Reading an antibody interface with a phosphopantetheine binding protein, one swap at a time

The target is a phosphopantetheine binding protein from Actinomycetes: MWDEQFEELLRRYLPFLSPEDPIEGDTRLRDFGLDSLGMVELLAQLEAAYDVRFVDDALTLETFETPDVLWKTLQSFK

The starting antibody Fv, with its heavy (H:) and light (L:) chains each numbered sequentially, is: VH: QVQLVQSGAEVKKPGASVKVSCKAFGYTSTTYFIHWVRQAPGQGLEWVGWIYPGYGLTRYAQKFQGRVTMTRDTSISTAYMELSRLRSDDTAVYYCARLEYGPHAALDSWGQGTMVTVSS VL: DIQMTQSPSSVSASVGDRVTIACQASQYIRGKLNWYQQRPGKAPQLLIYAADTLHSGVPSRFSGSGSGTDFTLTINSLQPEDFATYYCQQGYNDYATFGGGTKLEIK

In silico complex, binder last:
């Protein structure tokens, strides 16, 4: 389960998700408006917030499929 | 102001692979996407995919999934597209084009194109 | 997947004419529609972005309009250099899908 900081950052890049709707672990992030620009901005925000650096070949578009996958990937860089 | 210069024309046999390069010159931020777009002789533009060089993040058109690999070398400002298991209908001019980071996703700089000919 | 349908596929016109080219997206794309001009033997060049905004250096005889799914490119008072192929391209999702192109030929 992810923390509040992760959820706050993620919501900034899901413009089609209502503020009252929950983010589930299997939420399809692309369906709620996460695009290529949002992915890049979100990664930069995550690097800053969690003091990590994403390295070559560790990220794919599948990384952004759901919050569970993204969170698991982020934890692997800690 | 940014100039994209591509590698030279290639002639390949069916079943081979080709790797095309796209080198960026001029003042640029590190926050841009490189798209690859191809055009078969007498045909329209067909999007192949993009790479974001900063993170190595890629997206491929479904048609090319499993046959295309996009990579980069940020130390020399160069993006690459490799297409494997070539067939005659892969004969095309392959363009690289830049999307500067912004909300409109417009391709504002284009390379000169690389002719790839696949013939037996 | 977003499909982009351009019409007509070709048009013949004279210098000084007004020409309109249509582009239709298979779904809502929020005005994220770009137009490109390609002269024979040359790479495409960005003409209009965000449906209606002229790229730097593009003459004011070019204009774009539309929103949602239906977009048009208009060329007022055609010049000899305008005879080229025109492509629309959606920038809404992760795919940069192009229309089939419209070839503008001199009559």
């Amino acid at each position: 389960m992810w923390d509040e900081q992760f959820e706050e950052l993620l919501r900034r890049y899901l413009p089609f998700l209502s503020p009252e709707d929950p983010i589930e672990g299997d939420t399809r992030l692309r369906d709620f408006g996460l695009d290529s620009l949002g992915m890049v901005e979100l990664l930069a925000q995550l690097e800053a917030a969690y003091d990590v650096r994403f390295v070559d070949d560790a990220l794919t578009l599948e990384t952004f499929e759901t919050p569970d996958v993204l969170w698991k990937t982020l934890q692997s860089f800690k | 102001q940014v100039q994209l210069v591509q590698s030279g024309a290639e002639v390949k046999k069916p079943g081979a692979s080709v790797k095309v390069s796209c080198k960026a010159f001029g003042y640029t931020s590190t926050t841009y996407f490189i798209h690859w777009v191809r055009q078969a002789p007498g045909q329209g533009l067909e999007w192949v995919g993009w790479i974001y060089p900063g993170y190595g993040l890629t997206r491929y058109a479904q048609k090319f999934q499993g046959r295309v690999t996009m990579t980069r070398d940020t130390s020399i400002s160069t993006a690459y597209m490799e297409l494997s298991r070539l067939r005659s209908d892969d004969t095309a001019v392959y363009y690289c084009a830049r999307l500067e980071y912004g909300p409109h996703a417009a391709l504002d700089s284009w390379g000169q194109g690389t002719m790839v000919t696949v013939s037996s | 997947d977003i499909q982009m349908t351009q019409s007509p596929s070709s048009v013949s016109a004279s210098v000084g004419d007004r020409v309109t080219i249509a582009c239709q997206a298979s779904q809502y794309i929020r005005g994220k529609l770009n137009w490109y001009q390609q002269r024979p033997g040359k790479a495409p060049q960005l003409l209009i972005y965000a449906a209606d905004t002229l790229h730097s250096g593009v003459p004011s005889r070019f204009s774009g309009s539309g929103s949602g799914t239906d977009f048009t490119l208009t060329i007022n008072s055609l010049q000899p250099e305008d005879f080229a192929t025109y492509y629309c391209q959606q920038g809404y999702n992760d795919y940069a899908t192009f229309g089939g192109g419209t070839k503008l030929e001199i009559k």

All structures here are computed, and every effect on binding is an estimate drawn from them that no experiment has checked.

The starting design is the first template. Its H:Tyr55, in CDR-H2, rests against target Leu43, Glu47, Phe54 and Leu59 and hydrogen-bonds to Glu47. What happens with histidine in place of H:Tyr55?

Result: Predicted affinity is far lower, and the swap is dropped. The variant cannot be placed reliably on the target, so its contacts are unknown. The smaller, more polar ring probably cannot both cover this largely hydrophobic patch and reach the glutamate.

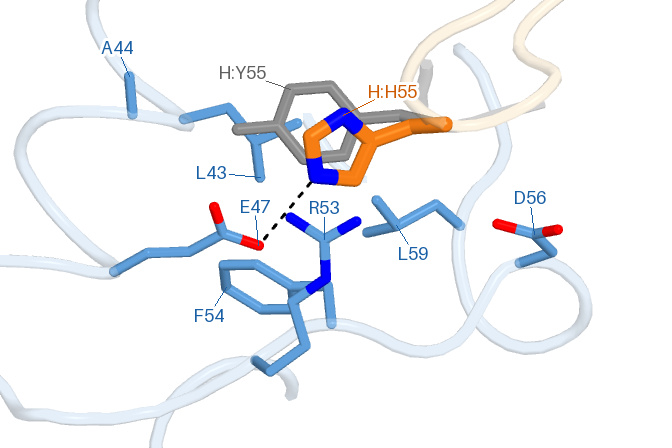
Histidine (new side chain, orange) in place of H:Tyr55 (old side chain, gray), with target residues in blue, including Leu43, Glu47, Phe54 and Leu59. In every panel, a dashed line is a polar contact in that particular model; a bond that most other predictions lack is treated as absent in the text.

In CDR-H3, H:Tyr101 touches target Leu37 and Glu41, with a hydrogen bond to the latter. How does tryptophan in place of H:Tyr101 fare?

Result: The variant is predicted to bind much more weakly, so tyrosine stays. No dependable model of the complex emerges, but the broad double ring may be too bulky for this site.

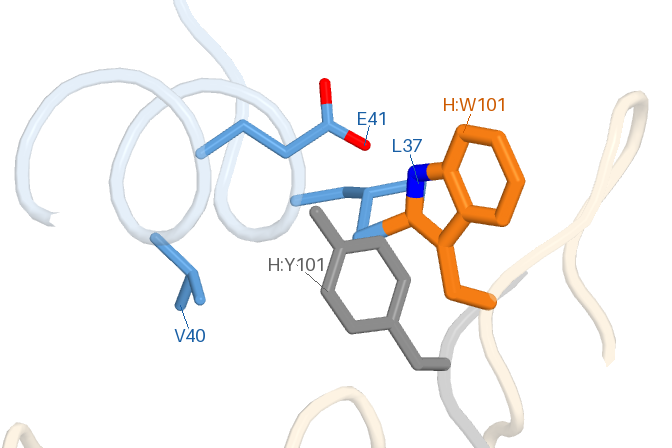
Tryptophan in place of H:Tyr101, beside target Leu37, Val40 and Glu41.

H:Phe33, in CDR-H1, lies against Ser36 and Val40 on a target helix. What does serine in place of H:Phe33 do?

Result: This swap is predicted to weaken binding and is set aside. The binding geometry is uncertain, though so small a side chain would likely leave a gap where the ring covers the helix.

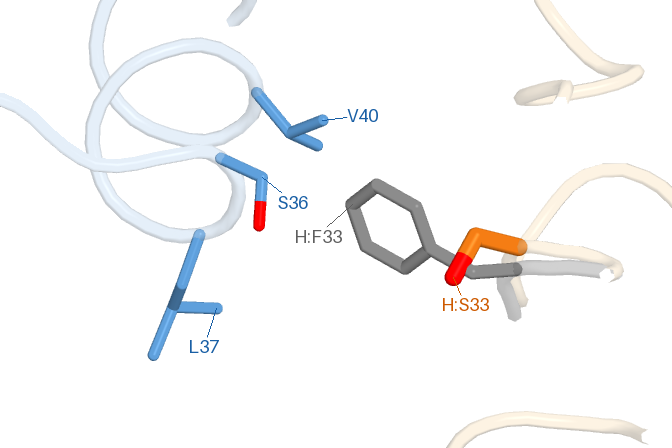
Serine in place of H:Phe33, overlaid on the template's pose with target Ser36, Leu37 and Val40.

H:Thr58, in CDR-H2, only grazes target Leu61. Does lysine in place of H:Thr58 matter?

Result: The modelled interface improves, and this variant becomes the template. The lysine brushes target Asp57 as well as Leu61. A positive charge near the aspartate may help, although such light contact is thin evidence.

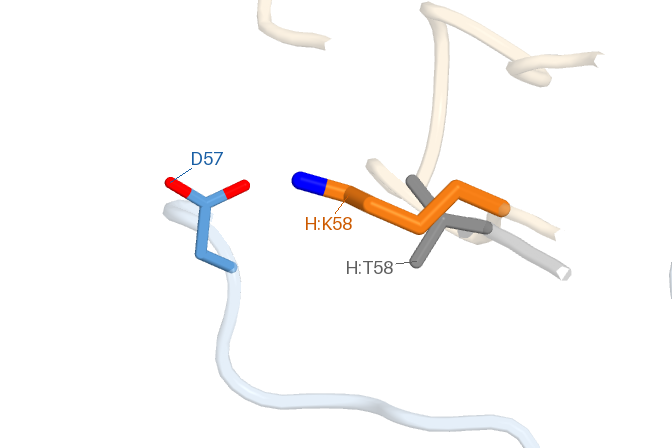
Lysine in place of H:Thr58, with target Asp57.

In this template, H:Tyr101 still meets target Leu37 and hydrogen-bonds to Glu41. What follows from leucine in place of H:Tyr101?

Result: Predicted affinity is about the same, and the template is kept. Leucine gives up Glu41 and sits against target Leu37 and Val40, while framework residue H:Arg72 gains a salt bridge to target Asp56. Either these contacts offset the lost hydrogen bond, or that bond contributes little.

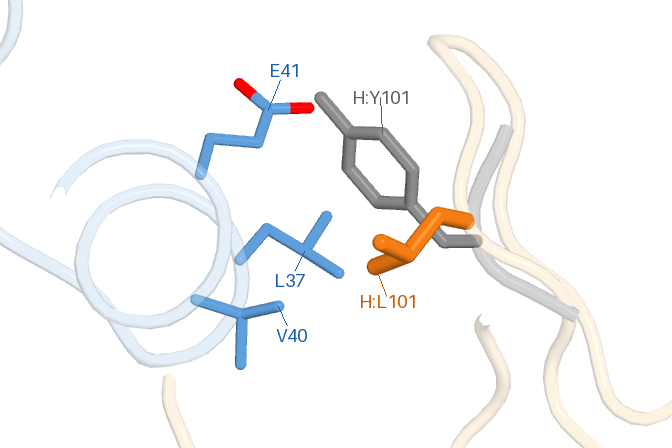
Leucine in place of H:Tyr101, near target Leu37, Val40 and Glu41.

H:Ser29, in CDR-H1, makes no lasting contact with the target. What might phenylalanine in place of H:Ser29 bring?

Result: The design is predicted to bind more tightly, and H:Phe29 joins H:Lys58 in the template. The phenylalanine has no lasting contact either, and H:Tyr101 loses its contact with target Leu37, so the contacts do not explain the gain. An effect on loop shape is one possibility.

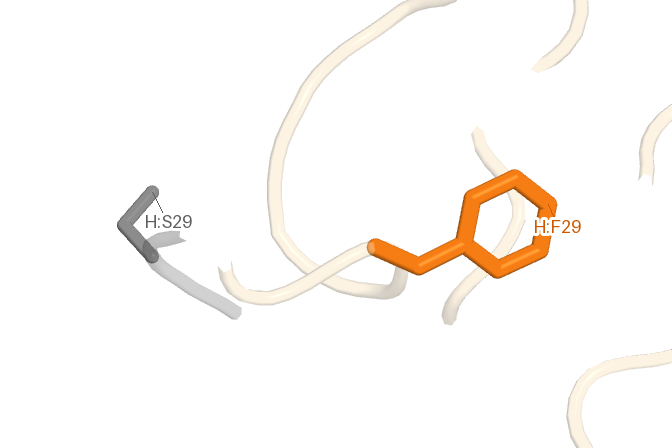
Phenylalanine in place of H:Ser29, with the two binders overlaid and no target residue close enough to draw.

On the light chain, L:Asp94 of CDR-L3 sits against target Ser36 and hydrogen-bonds to both its backbone and its side chain. How does the interface respond to threonine in place of L:Asp94?

Result: The modelled interface deteriorates sharply, and aspartate is retained. The variant has no trustworthy placement. A single hydroxyl probably cannot reproduce the hydrogen bonds that the carboxylate accepts.

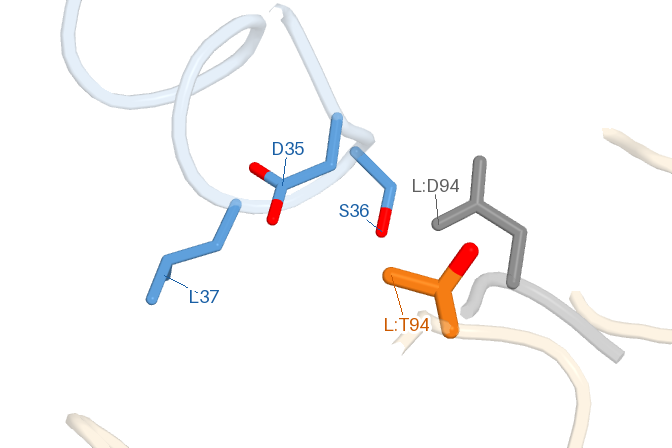
Threonine in place of L:Asp94, overlaid on the template's pose with target Asp35, Ser36 and Leu37.

H:Tyr52, in CDR-H2, leans on target Val40. What is the effect of isoleucine in place of H:Tyr52?

Result: This step is predicted to weaken binding greatly and is not carried forward. Isoleucine still touches target Val40, and H:Tyr101 now does too, but H:Tyr55 loses its contact with that valine. The flat ring of H:Tyr52 may help position its neighbours in a way a branched side chain cannot.

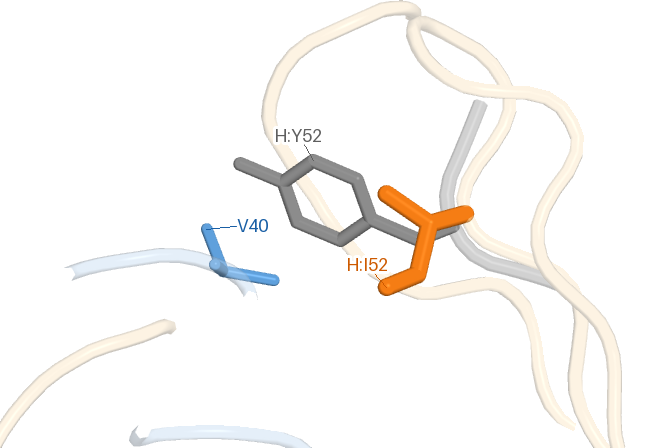
Isoleucine in place of H:Tyr52, next to target Val40.

In the same loop, H:Leu57 nestles among target Leu59, Thr60 and Phe64. What comes of aspartate in place of H:Leu57?

Result: The variant is predicted to bind far worse, so leucine remains. The model is too uncertain to show new contacts. Burying a charge against this mostly nonpolar surface would likely cost it its surrounding water with little in return.

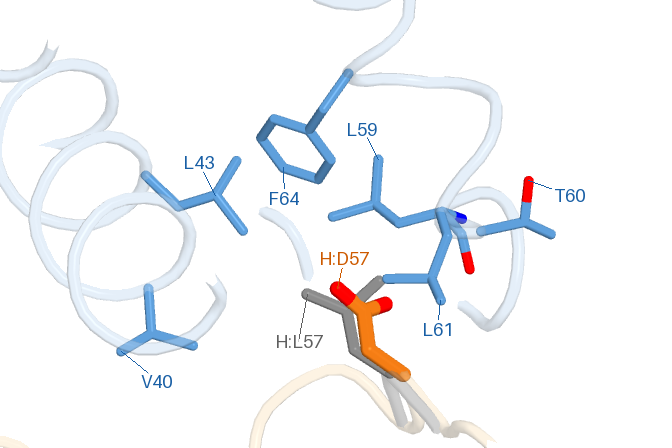
Aspartate in place of H:Leu57, overlaid on the template's pose with target residues including Leu59, Thr60 and Phe64.

With the leucine still against target Leu59, Thr60 and Phe64, what about isoleucine in place of H:Leu57?

Result: Predicted affinity is lower, though the drop is smaller than with aspartate, and the template stands. Isoleucine keeps target Phe64 and picks up Leu61, but loses Leu59 and Thr60. The patch seems sensitive to where a side chain branches as well as to its hydrophobicity.

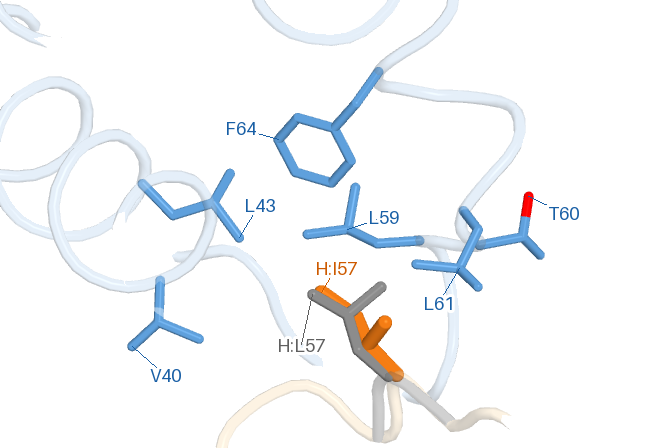
Isoleucine in place of H:Leu57, among target residues including Leu59, Thr60, Leu61 and Phe64.

L:Tyr95, in CDR-L3, has no consistent contact with the target. Does isoleucine in place of L:Tyr95 change anything?

Result: The swap is predicted to strengthen binding, and L:Ile95 enters the template. It has no consistent contact itself, but its neighbour L:Asp94 now presses against target Asp35. That brings two negative charges close, so the contacts offer no clear explanation; the loop may simply settle differently.

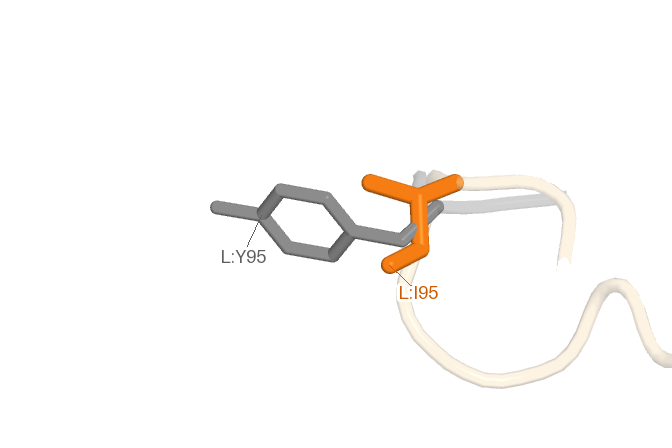
Isoleucine in place of L:Tyr95, with no target residue near enough to show.

L:Asp94 now touches target Asp35 and Ser36, close to the charge of the first and hydrogen-bonded to the backbone and side chain of the second. How does asparagine in place of L:Asp94 turn out?

Result: Predicted affinity is much lower, and aspartate stays. Asparagine removes the like-charge pairing and keeps the Asp35 contact and the backbone bond, but loses the packing and side-chain bond with Ser36. Elsewhere, target Leu37 trades H:Phe33 for H:Tyr101, H:Trp50 reaches target Leu61, and H:Lys58 forms a salt bridge with target Asp57. Together with the threonine step, this suggests that a full hold on Ser36 outweighs relief from repulsion.

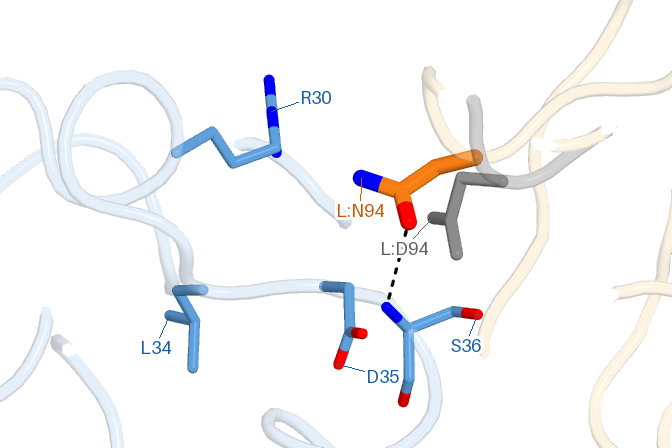
Asparagine in place of L:Asp94, with target Arg30, Leu34, Asp35 and Ser36.

In the current template, H:Tyr101 no longer keeps any regular contact with the target. What does lysine in place of H:Tyr101 do?

Result: Predicted binding is essentially unchanged, and the template keeps tyrosine. Lysine finds no regular partner either. Since leucine is also tolerated, the trouble with tryptophan in the starting design looks more like one of bulk than of missing chemistry.

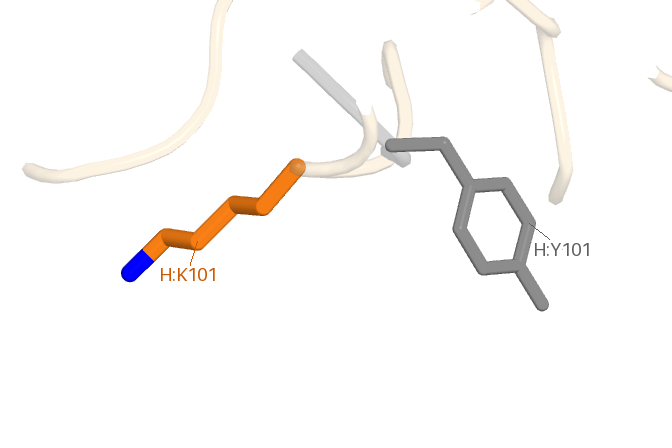
Lysine in place of H:Tyr101, with no target residue within drawing range.

Next door, H:Gly102 just skims target Leu37. What happens with methionine in place of H:Gly102?

Result: The variant is predicted to bind about as well and is not adopted. Methionine makes no stable contact, while H:Tyr101 regains target Leu37. The added side chain apparently finds no surface to bury itself against.

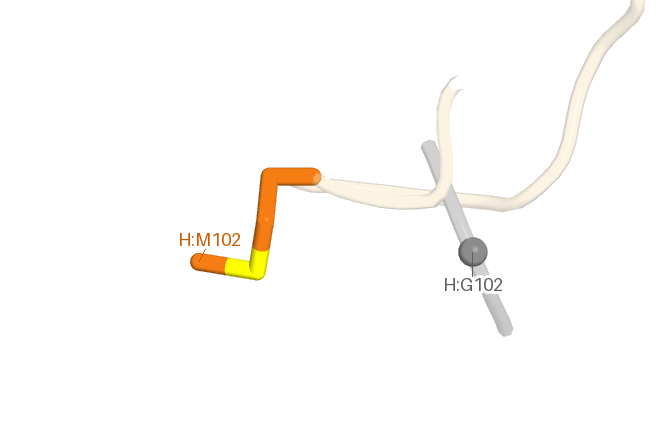
Methionine in place of H:Gly102, with the two binders overlaid and no target residue near enough to draw.

H:Arg59, in CDR-H2, lies against target Leu61. How does asparagine in place of H:Arg59 compare?

Result: Predicted affinity holds roughly level, and arginine is kept. Asparagine also meets target Leu61, which suggests that this contact needs neither arginine's length nor its charge.

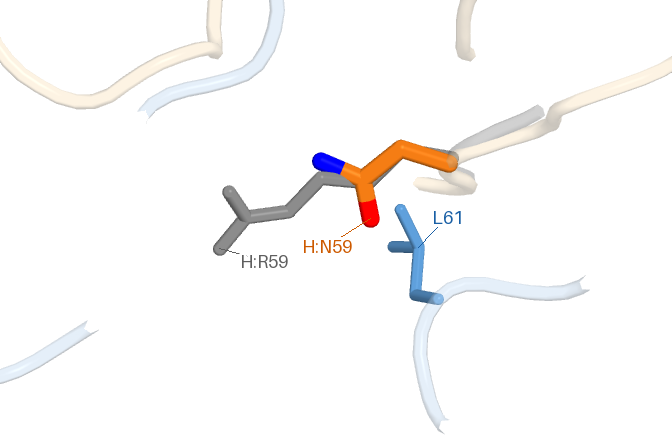
Asparagine in place of H:Arg59, beside target Leu61.

H:Tyr52 continues to rest on target Val40. What follows from tryptophan in place of H:Tyr52?

Result: The modelled interface deteriorates severely, leaving the template as it is. No reliable arrangement of the complex is found. With both isoleucine and tryptophan faring badly, the site appears to need a ring of about tyrosine's size.

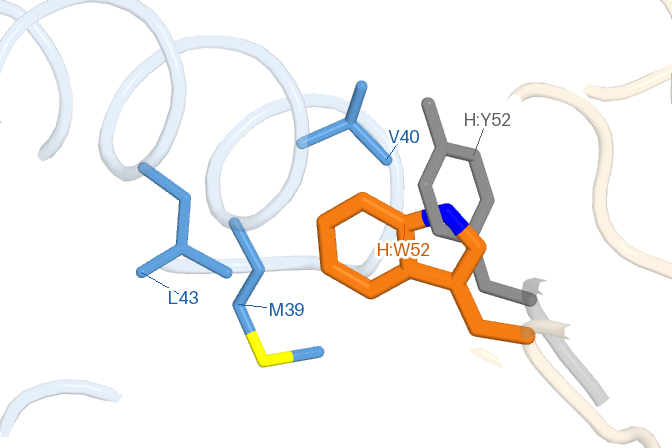
Tryptophan in place of H:Tyr52, with target Met39, Val40 and Leu43.

The best design in the series carries H:Phe29, H:Lys58 and L:Ile95, and is predicted to bind far better than the start: VH: QVQLVQSGAEVKKPGASVKVSCKAFGYTFTTYFIHWVRQAPGQGLEWVGWIYPGYGLKRYAQKFQGRVTMTRDTSISTAYMELSRLRSDDTAVYYCARLEYGPHAALDSWGQGTMVTVSS VL: DIQMTQSPSSVSASVGDRVTIACQASQYIRGKLNWYQQRPGKAPQLLIYAADTLHSGVPSRFSGSGSGTDFTLTINSLQPEDFATYYCQQGYNDIATFGGGTKLEIK

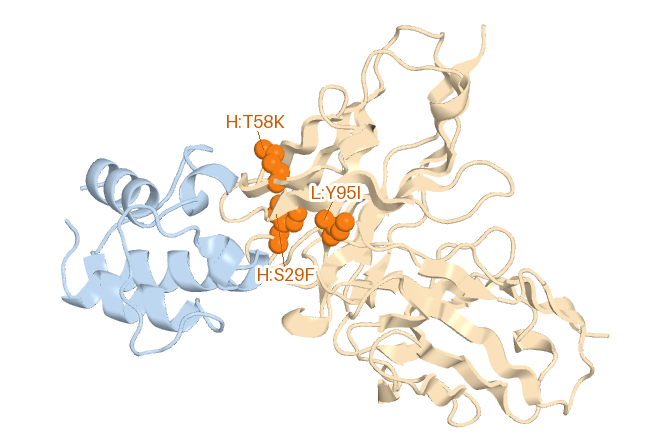
The whole final complex, with the target pale blue, the binder pale orange and the side chains that differ from the start as orange spheres.

Against this target, the predictions favor closely fitted aromatic and aliphatic side chains on the heavy chain. H:Tyr55 covers target Val40, Leu43, Phe54 and Leu59 while hydrogen-bonding to Glu47 and the backbone of Ala44. H:Tyr52 rests on target Val40, H:Phe33 spans Ser36, Leu37 and Val40, and H:Leu57 fits against Leu59, Thr60 and Phe64. On the light chain they favor the carboxylate of L:Asp94 at target Ser36, even with Asp35 close by. H:Trp50 on target Ser36, H:Pro103 on Leu37 and a salt bridge from H:Arg72 to Asp57 also appear in the final model, though no swap tests them.

The predictions disfavor shrinking the rings of H:Phe33 and H:Tyr55, resizing H:Tyr52, adding negative charge or shifting the branch at H:Leu57, replacing L:Asp94 with a neutral polar residue, and putting tryptophan in place of H:Tyr101. They tolerate leucine or lysine at that last position, as well as the swaps at H:Arg59 and H:Gly102. Above all, they favor keeping the central contacts intact and varying the residues around them, where H:Phe29, H:Lys58 and L:Ile95 each raise predicted affinity with little or no direct contact with the target.